Mutating a minibinder against a putative pre-16S rRNA nuclease

The binder covered two neighbouring patches on a putative pre-16S rRNA nuclease from Verrucomicrobiota. One was largely helical, with hydrophobic side chains bordered by polar and basic ones, and the other was a loop running into a strand.

Target sequence: MSPPPSPHPALGVDYGDSRIGIAATDDFGIMAHPVETIATDGKDPLGRIAAIAAMRKIQTLVIGLPLRLDGSEGDSAKKVRIFAKKLADTLPGIPMLFVDETYTTSDATEKLREAGRKAHKQKHIIDQVAAVEILNRWIGGIS

Starting binder, with 64 residues and two helices: MDEEDRKAKRLLAKIFRKMMKRYPRRFRRRFRRTLSPEERRRLFRAFRRWFRYMFRFFLDLLRR

Predicted complex (target, then binder):
């Protein structure tokens, strides 16, 4: 293989107890955009993610990993890793990366998660934007 | 609209405004590099797709 494989387009995944936010990058890895919100306890969340990944020819899965403020893994991070293993088993040909969601001192990510817990009309959009921020951190940290 | 949805809307608008500044700047910088005509067309199509998704979401945010 002469050129190295591109890691894009990539799929960003913001896993939560109730909802999963999905975002994607372009083929060049310059920009990210919202895609979809999936119910975590819905009919087939893994199957829906797999369908999106197939339709978009996703080359990399980028999963947000929520760490405690001291950098340790709590119950949320453990749930993410359990989900990620199931997703990797569903999509074994697609490399998976984790992005630390909680080390930024930026109020935006923390405020998005808090707003997603409280807002009624905007929560699905918030989940997708959180997934966009996961991809932005991975691409190069520009937000 | 209740208070929590209003707060969320303001936060989302702030984040989208930052994206609308930074992503086109990234695109313009990349587009000005030495690229083949084919690469330039692919990059321009990627930007148009991104803009369409973001514009639709921005309009939906303003309406809510």
């Amino acid at each position: 293989m002469s050129p190295p494989p591109s890691p894009h387009p990539a799929l960003g995944v913001d896993y939560g107890d109730s909802r999963i936010g999905i975002a994607a990058t372009d083929d060049f890895g310059i920009m990210a955009h919202p895609v979809e919100t999936i119910a975590t306890d819905g009919k087939d969340p893994l199957g829906r993610i797999a369908a999106i990944a197939a339709m978009r020819k996703i080359q990399t899965l980028v999963i947000g990993l929520p760490l405690r403020l001291d950098g340790s893994e709590g119950d949320s991070a453990k749930k993410v890793r359990i989900f990620a293993k199931k997703l990797a088993d569903t999509l074994p040909g697609i490399p998976m990366l984790f992005v630390d969601e909680t080390y930024t001192t930026s109020d935006a990510t923390e405020k998005l998660r808090e707003a997603g817990r409280k807002a009624h009309k905007q929560k699905h959009i918030i989940d997708q934007v959180a997934a966009v921020e996961i991809l932005n951190r991975w691409i190069g940290g520009i937000s | 609209m209740d208070e929590e949805d209003r707060k969320a809307k303001r936060l989302l608008a702030k984040i989208f405004r930052k994206m609308m500044k930074r992503y086109p700047r990234r695109f313009r910088r990349r587009f000005r590099r030495t690229l083949s005509p084919e690469e330039r067309r692919r990059l321009f199509r990627a930007f148009r797709r991104w803009f369409r998704y973001m514009f639709r979401f921005f309009l939906d945010l303003l309406r809510r």

All structures and binding changes were computed, not measured in the lab. Each candidate was made from the best design so far, called the incumbent.

The first candidate combined Leu12Asn and Arg64Leu, which were predicted to weaken binding. Leu12 had rested against target Ile126 and Val129, while Arg64 had only grazed target Lys121 and Gln122. The candidate could not be placed reliably and was dropped. A polar asparagine on a hydrophobic patch was the likelier culprit, though neither mutation was tested alone.

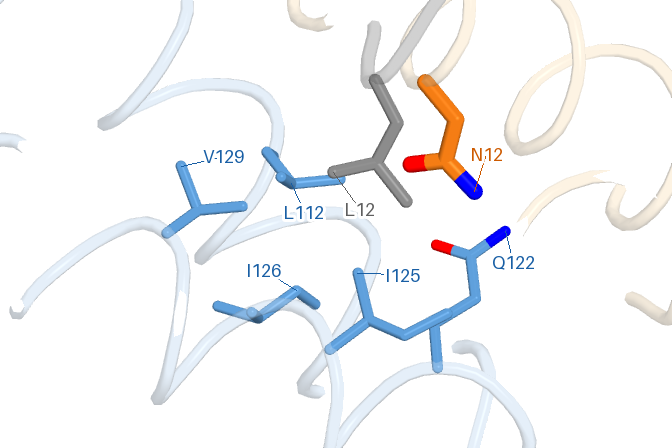
Leu12Asn near target Ile126 and Val129, with the old side chain gray, the new one orange and target residues blue. Each close-up shows one of several predicted models, with close polar atoms joined by dashes; the description keeps to bonds found in a majority of the models.

Once Glu4Gly and Arg64Ser were introduced, the design became a tighter binder in the model. Glu4 had leaned on target Lys118, which glycine merely brushed. At the other end of the chain, Ser64 settled against target Lys121 and Gln122 and hydrogen-bonded to the latter. Either mutation could have been responsible, and both passed into the new incumbent.

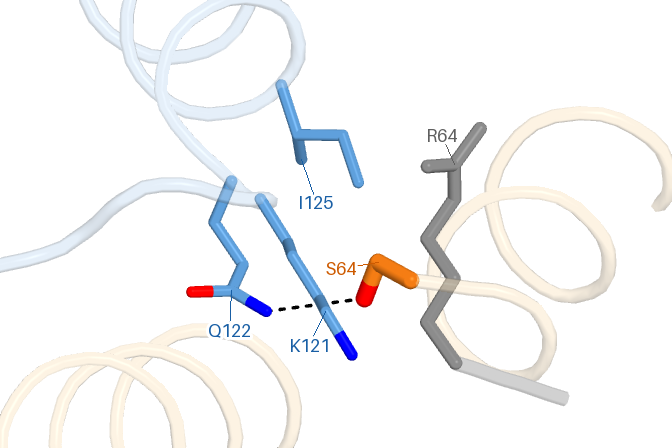
Arg64Ser near target Lys121 and Gln122, with the old binder laid onto the new pose.

With Arg42His, the design ended up with poorer predicted binding, and the incumbent stood. Both side chains touched target Phe28, but only arginine formed a salt bridge with target Asp27. Histidine, shorter and mostly neutral, probably suited this acidic loop less well.

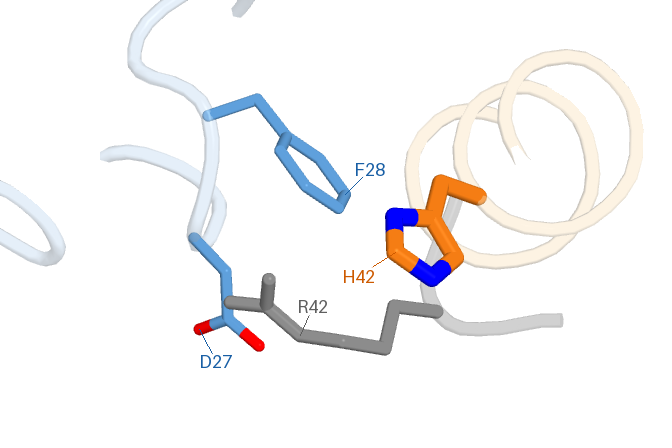
Arg42His beside target Asp27 and Phe28.

Once Tyr53Ala was in the sequence, predicted affinity was higher, and the mutation was kept. Tyrosine had contacted target His33 and Arg56, hydrogen-bonding to the arginine, whereas alanine retained only His33. Lost contacts did not explain a gain, although the bulky ring may have been awkward to accommodate.

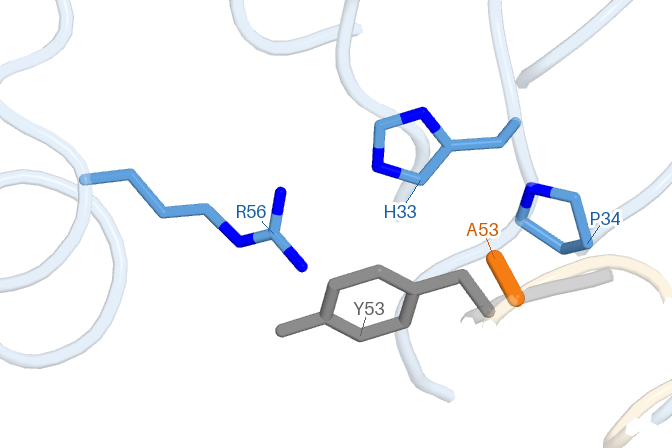
Tyr53Ala among target His33, Pro34 and Arg56.

Arg42Leu weakened modelled binding and was discarded. Like histidine, leucine stayed against target Phe28 but gave up the salt bridge to target Asp27. Hydrophobic contact alone apparently could not replace what arginine offered here.

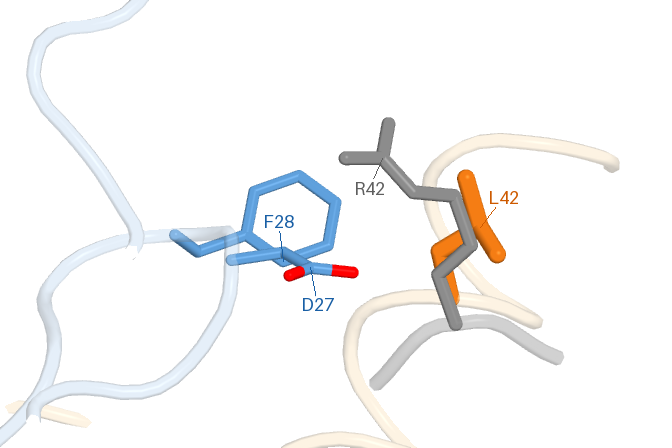
Arg42Leu beside target Asp27 and Phe28.

With Arg26Val introduced, the candidate became a weaker binder by prediction, so arginine stayed. Valine still touched target Ile30 but lost the hydrogen bond to its backbone. Exposed loop backbone offers polar partners, and valine's inability to use them plausibly caused the setback.

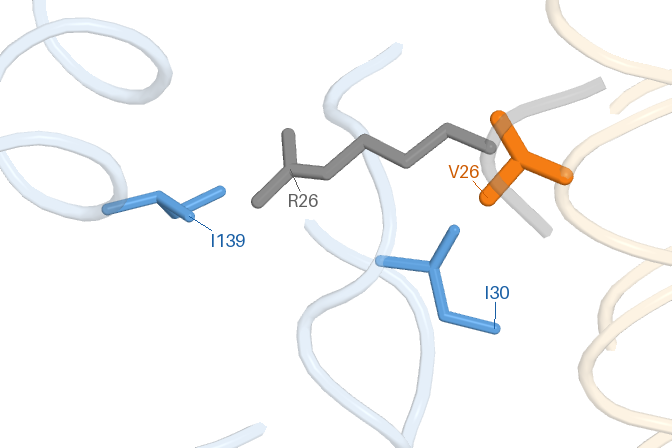
Arg26Val with target Ile30 and Ile139.

As for Trp50Tyr, the candidate was expected to bind about as well as before. Tryptophan had only skimmed target Ala32 and His33 in the incumbent, while tyrosine lay against Met31 and His33. Contacts lost elsewhere, including that of binder Phe57 with target Pro34, may have offset the closer fit. Trp50 was retained.

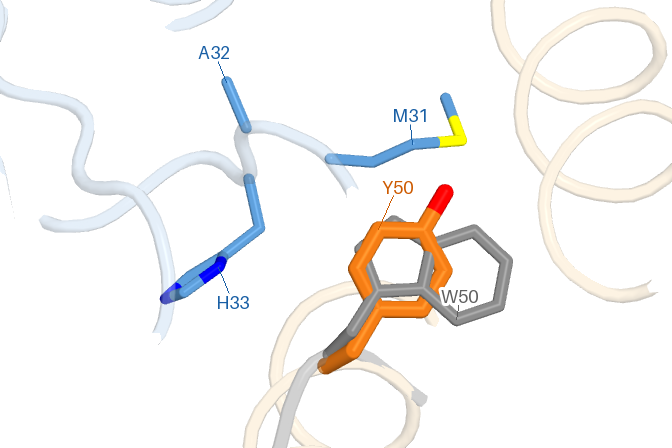
Trp50Tyr with target Met31, Ala32 and His33.

With Phe47Tyr in the sequence, computed affinity was essentially unchanged, and the incumbent remained. Neither ring made steady contact with the target in this comparison, so the added hydroxyl presumably had little to gain or disturb.

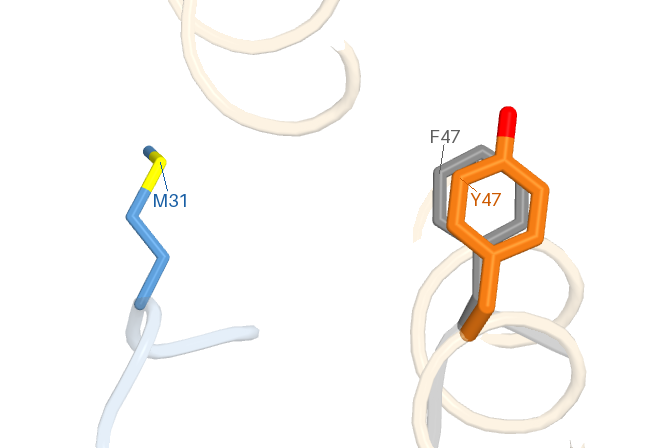
Phe47Tyr near target Met31.

Ser64Asn was predicted to weaken binding and was not kept. Asparagine still touched target Lys121 but lost serine's contact and hydrogen bond with Gln122. Since both side chains can form hydrogen bonds, serine's small size and geometry seemed to matter more than polarity alone.

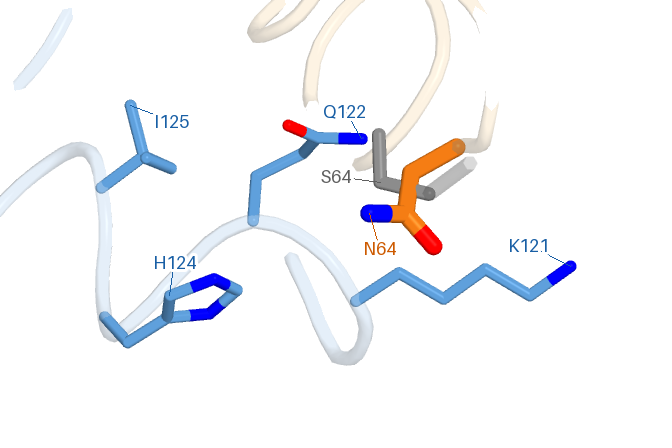
Ser64Asn near target Lys121, Gln122, His124 and Ile125.

Once Lys7Trp was introduced, the design became a tighter binder in the prediction. Lysine had touched only target Ala115, whereas tryptophan spread across Lys111, Glu114 and Ala115. A broad ring can cover the hydrocarbon stems of charged residues, which probably helped here. This candidate became the incumbent.

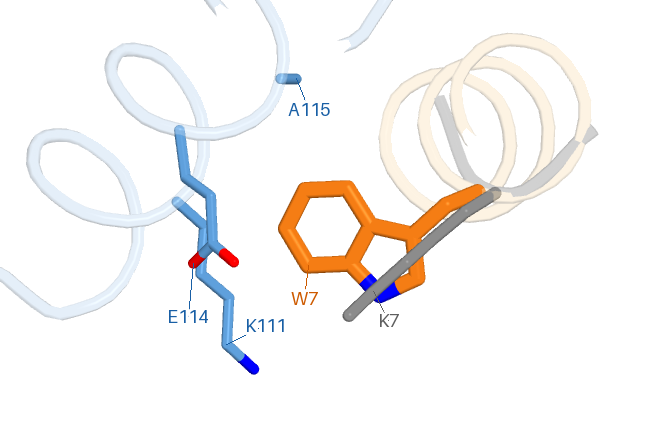
Lys7Trp with target Lys111, Glu114 and Ala115.

With Lys9Ile, the candidate ended up binding far worse in the model and was rejected. Lysine had lain against target Gln122, but isoleucine found no steady partner. The binder shifted, and its Asp2 and Asp5 lost their hydrogen bonds to target His120. A long, flexible, polar side chain may have helped seat this end of the helix.

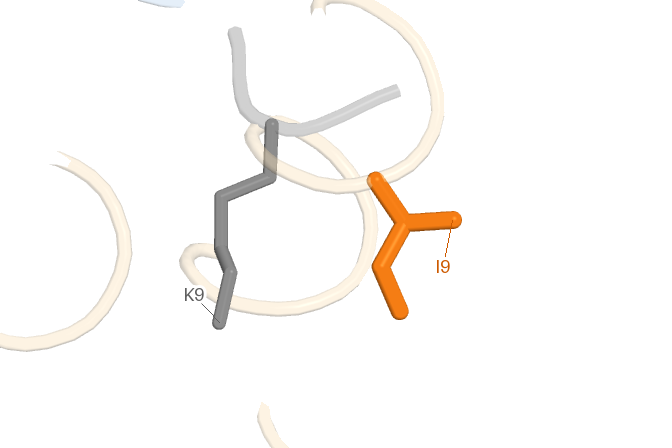
Lys9Ile, with the old binder laid onto the new pose.

Once Gly4Arg was in the sequence, predicted affinity was much lower, so glycine stayed. It had lightly touched target Lys118 and Ala119, while arginine held no steady contact, and the hydrogen bonds to target His120 again disappeared. A large positive side chain was probably unwelcome beside this lysine-rich stretch, and new contacts farther along the helix did not compensate.

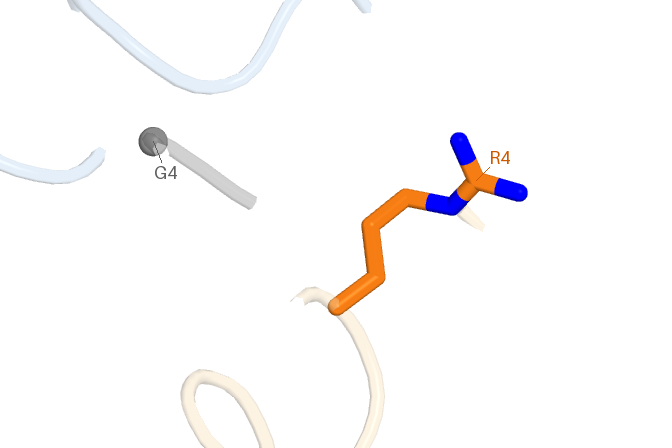
Gly4Arg, with the old binder laid onto the new pose.

Glu39Ile strengthened predicted binding and was carried forward. Glutamate had scarcely reached target Phe28, whereas isoleucine packed against it, a natural pairing of hydrophobic side chains that likely explained the gain. Binder Arg42 lost its salt bridge to target Asp27, so that bridge was evidently dispensable in this setting.

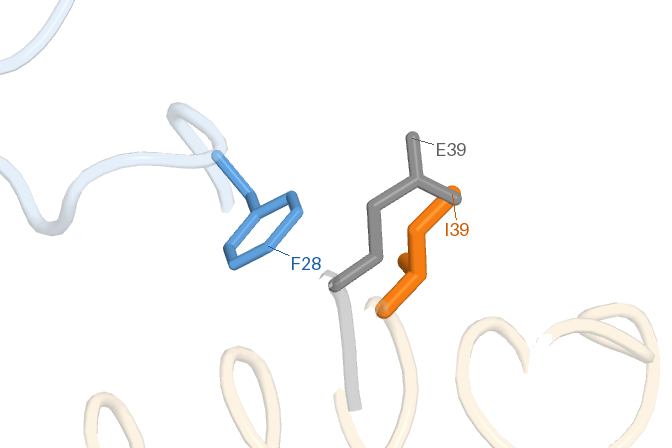
Glu39Ile beside target Phe28.

When Leu11Glu and Trp50Lys were introduced together, the candidate became a far weaker binder by prediction and was dropped. Leu11 had rested on target Lys111 and Leu112, and Trp50 had grazed target His33. No reliable placement emerged afterwards. Replacing hydrophobic side chains with charges at the interface was probably costly, but the blame could not be divided.

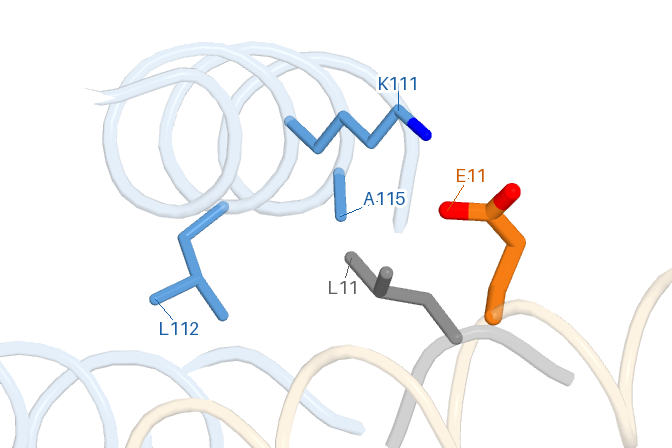
Leu11Glu near target Lys111, Leu112 and Ala115, with the candidate laid onto the earlier design's pose.

As for Lys9Phe with Asp60Val, predicted binding ended up far worse, and the incumbent held. Lys9 had contacted target Gln122 and Asp60 target Ile125, but the candidate's position was too uncertain to assign new contacts. The result echoed the earlier hydrophobic replacement of Lys9, although Asp60Val may also have contributed.

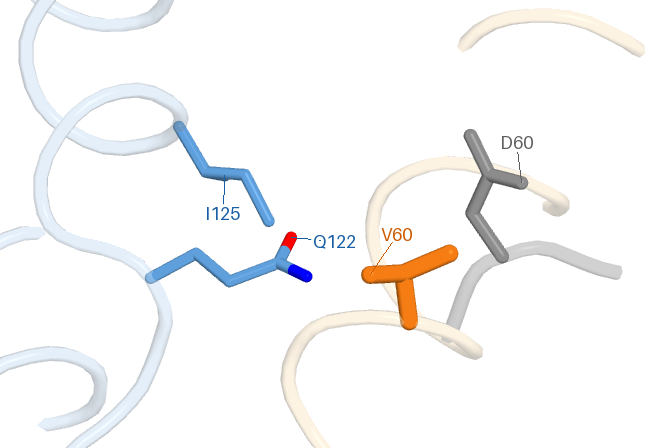
Asp60Val near target Gln122 and Ile125.

With Arg22Glu in the sequence, modelled affinity was much lower, and arginine was retained. It had touched target Met31, whereas glutamate made no steady contact. The binder shifted and lost hydrogen bonds to target His120 and Lys121. Repulsion from target Glu133, which had paired with Arg22 in the Gly4Arg candidate, was one possible cause.

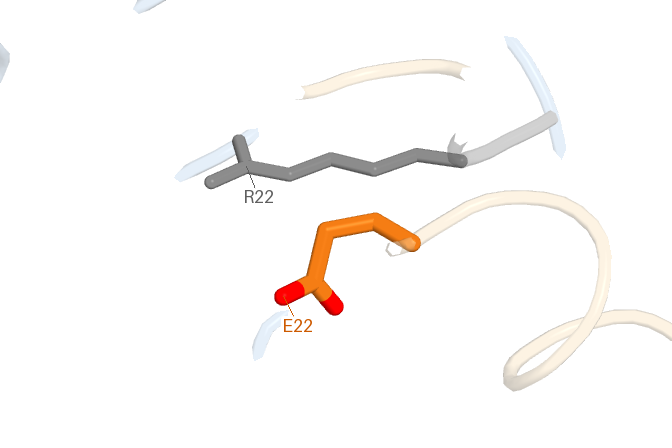
Arg22Glu, with the old binder laid onto the new pose.

Asp2Ser strengthened computed binding and joined the incumbent. Aspartate had hydrogen-bonded to target His120, which serine only brushed, so the local contacts did not explain the gain. It may have arisen farther along the helix, where binder Met19 gained contact with target Val132, and binder Tyr23 met target Ala32 and hydrogen-bonded to Asn136.

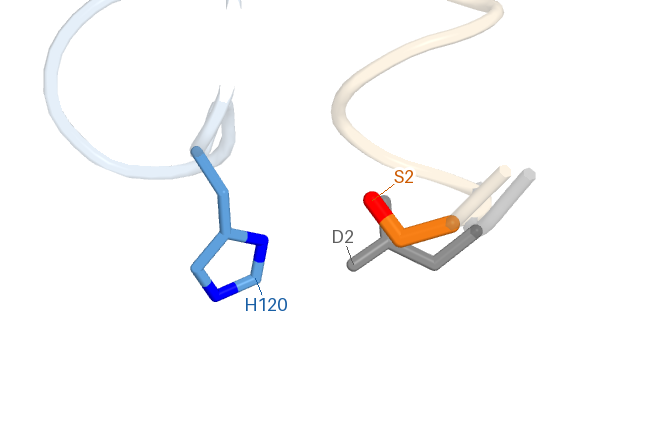
Asp2Ser beside target His120.

Once Phe27His was introduced, the design became a much weaker binder in the model, and the mutation was discarded. Phenylalanine had pressed against target Met31, while histidine only grazed Ile30. Binder Asp5 also lost its hold on target Lys121 and Gln122. The smaller, more polar ring was probably a poor partner for methionine.

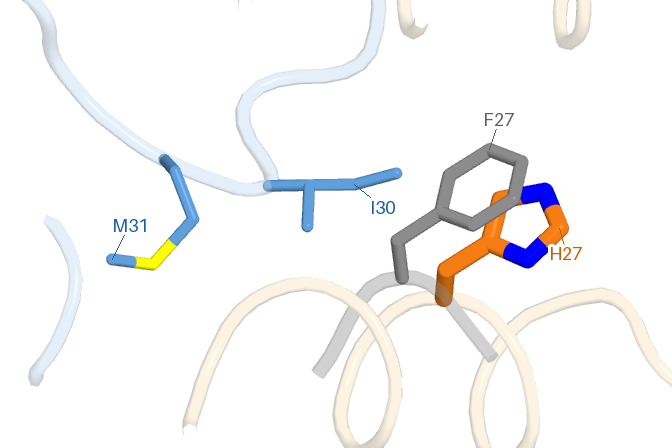
Phe27His with target Ile30 and Met31.

With Ala8Glu, the candidate ended up with far worse predicted binding and was rejected. Alanine had sat against target Gln122, and with glutamate no dependable arrangement of the complex was found. The site most likely lacked room for a longer, charged side chain.

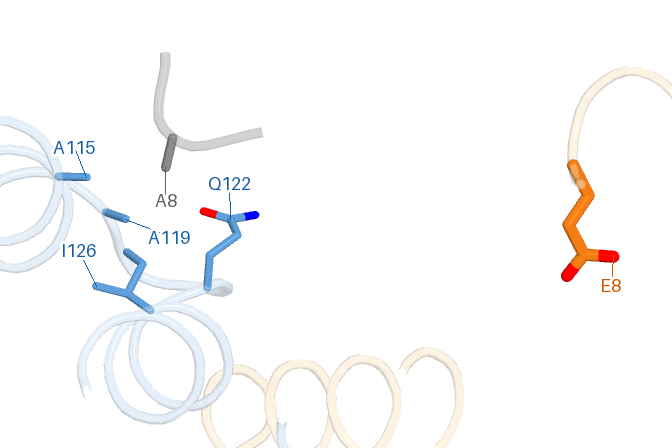
Ala8Glu near target Ala115, Ala119, Gln122 and Ile126, with the candidate laid onto the earlier design's pose.

The best design overall carried Asp2Ser, Glu4Gly, Lys7Trp, Glu39Ile, Tyr53Ala and Arg64Ser. It was predicted to bind far better than the starting binder, and its interface was modelled with confidence.

Final sequence: MSEGDRWAKRLLAKIFRKMMKRYPRRFRRRFRRTLSPEIRRRLFRAFRRWFRAMFRFFLDLLRS

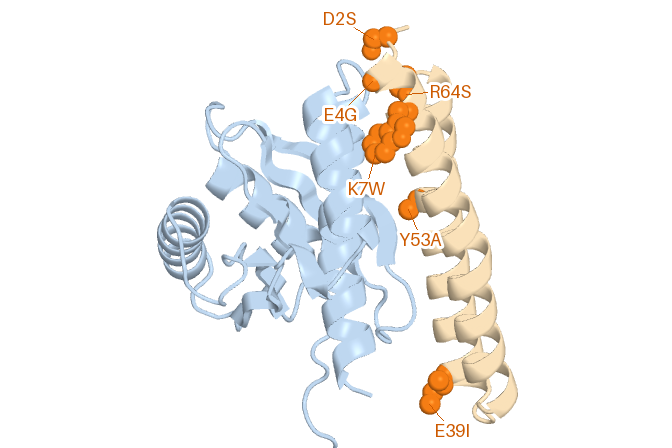
The final complex, with the target pale blue, the binder pale orange and side chains that differ from the start as orange spheres.

On the target's helical patch, the predictions favored a hydrophobic face along the binder's first helix. Trp7 covered target Lys111, Glu114 and Ala115, while Leu11, Leu12, Ile15 and Met19 lined target Leu112, Ile126, Val129 and Val132. Nearby, the preferred design had small residues at positions 2, 4 and 8, lysine at 9, serine at 64, and Asp5 hydrogen-bonded to the backbone of target His120 and Lys121. Several of the largest predicted losses came with disruption of those Asp5 bonds.

On the loop and strand, the predictions favored hydrophobic partners for exposed hydrophobic residues, with binder Phe27 on target Met31 and binder Ile39 on target Phe28. They also preferred arginine at binder positions 22, 26 and 42 and alanine at 53, and they tolerated tyrosine in place of the aromatics at 47 and 50. They argued against bulky charged residues at 4 or 8, a hydrophobic residue at 9, an acid at 22 and a polar ring at 27. Less certainly, since the evidence came from paired mutations, they also disfavored polar or charged replacements for Leu11 and Leu12.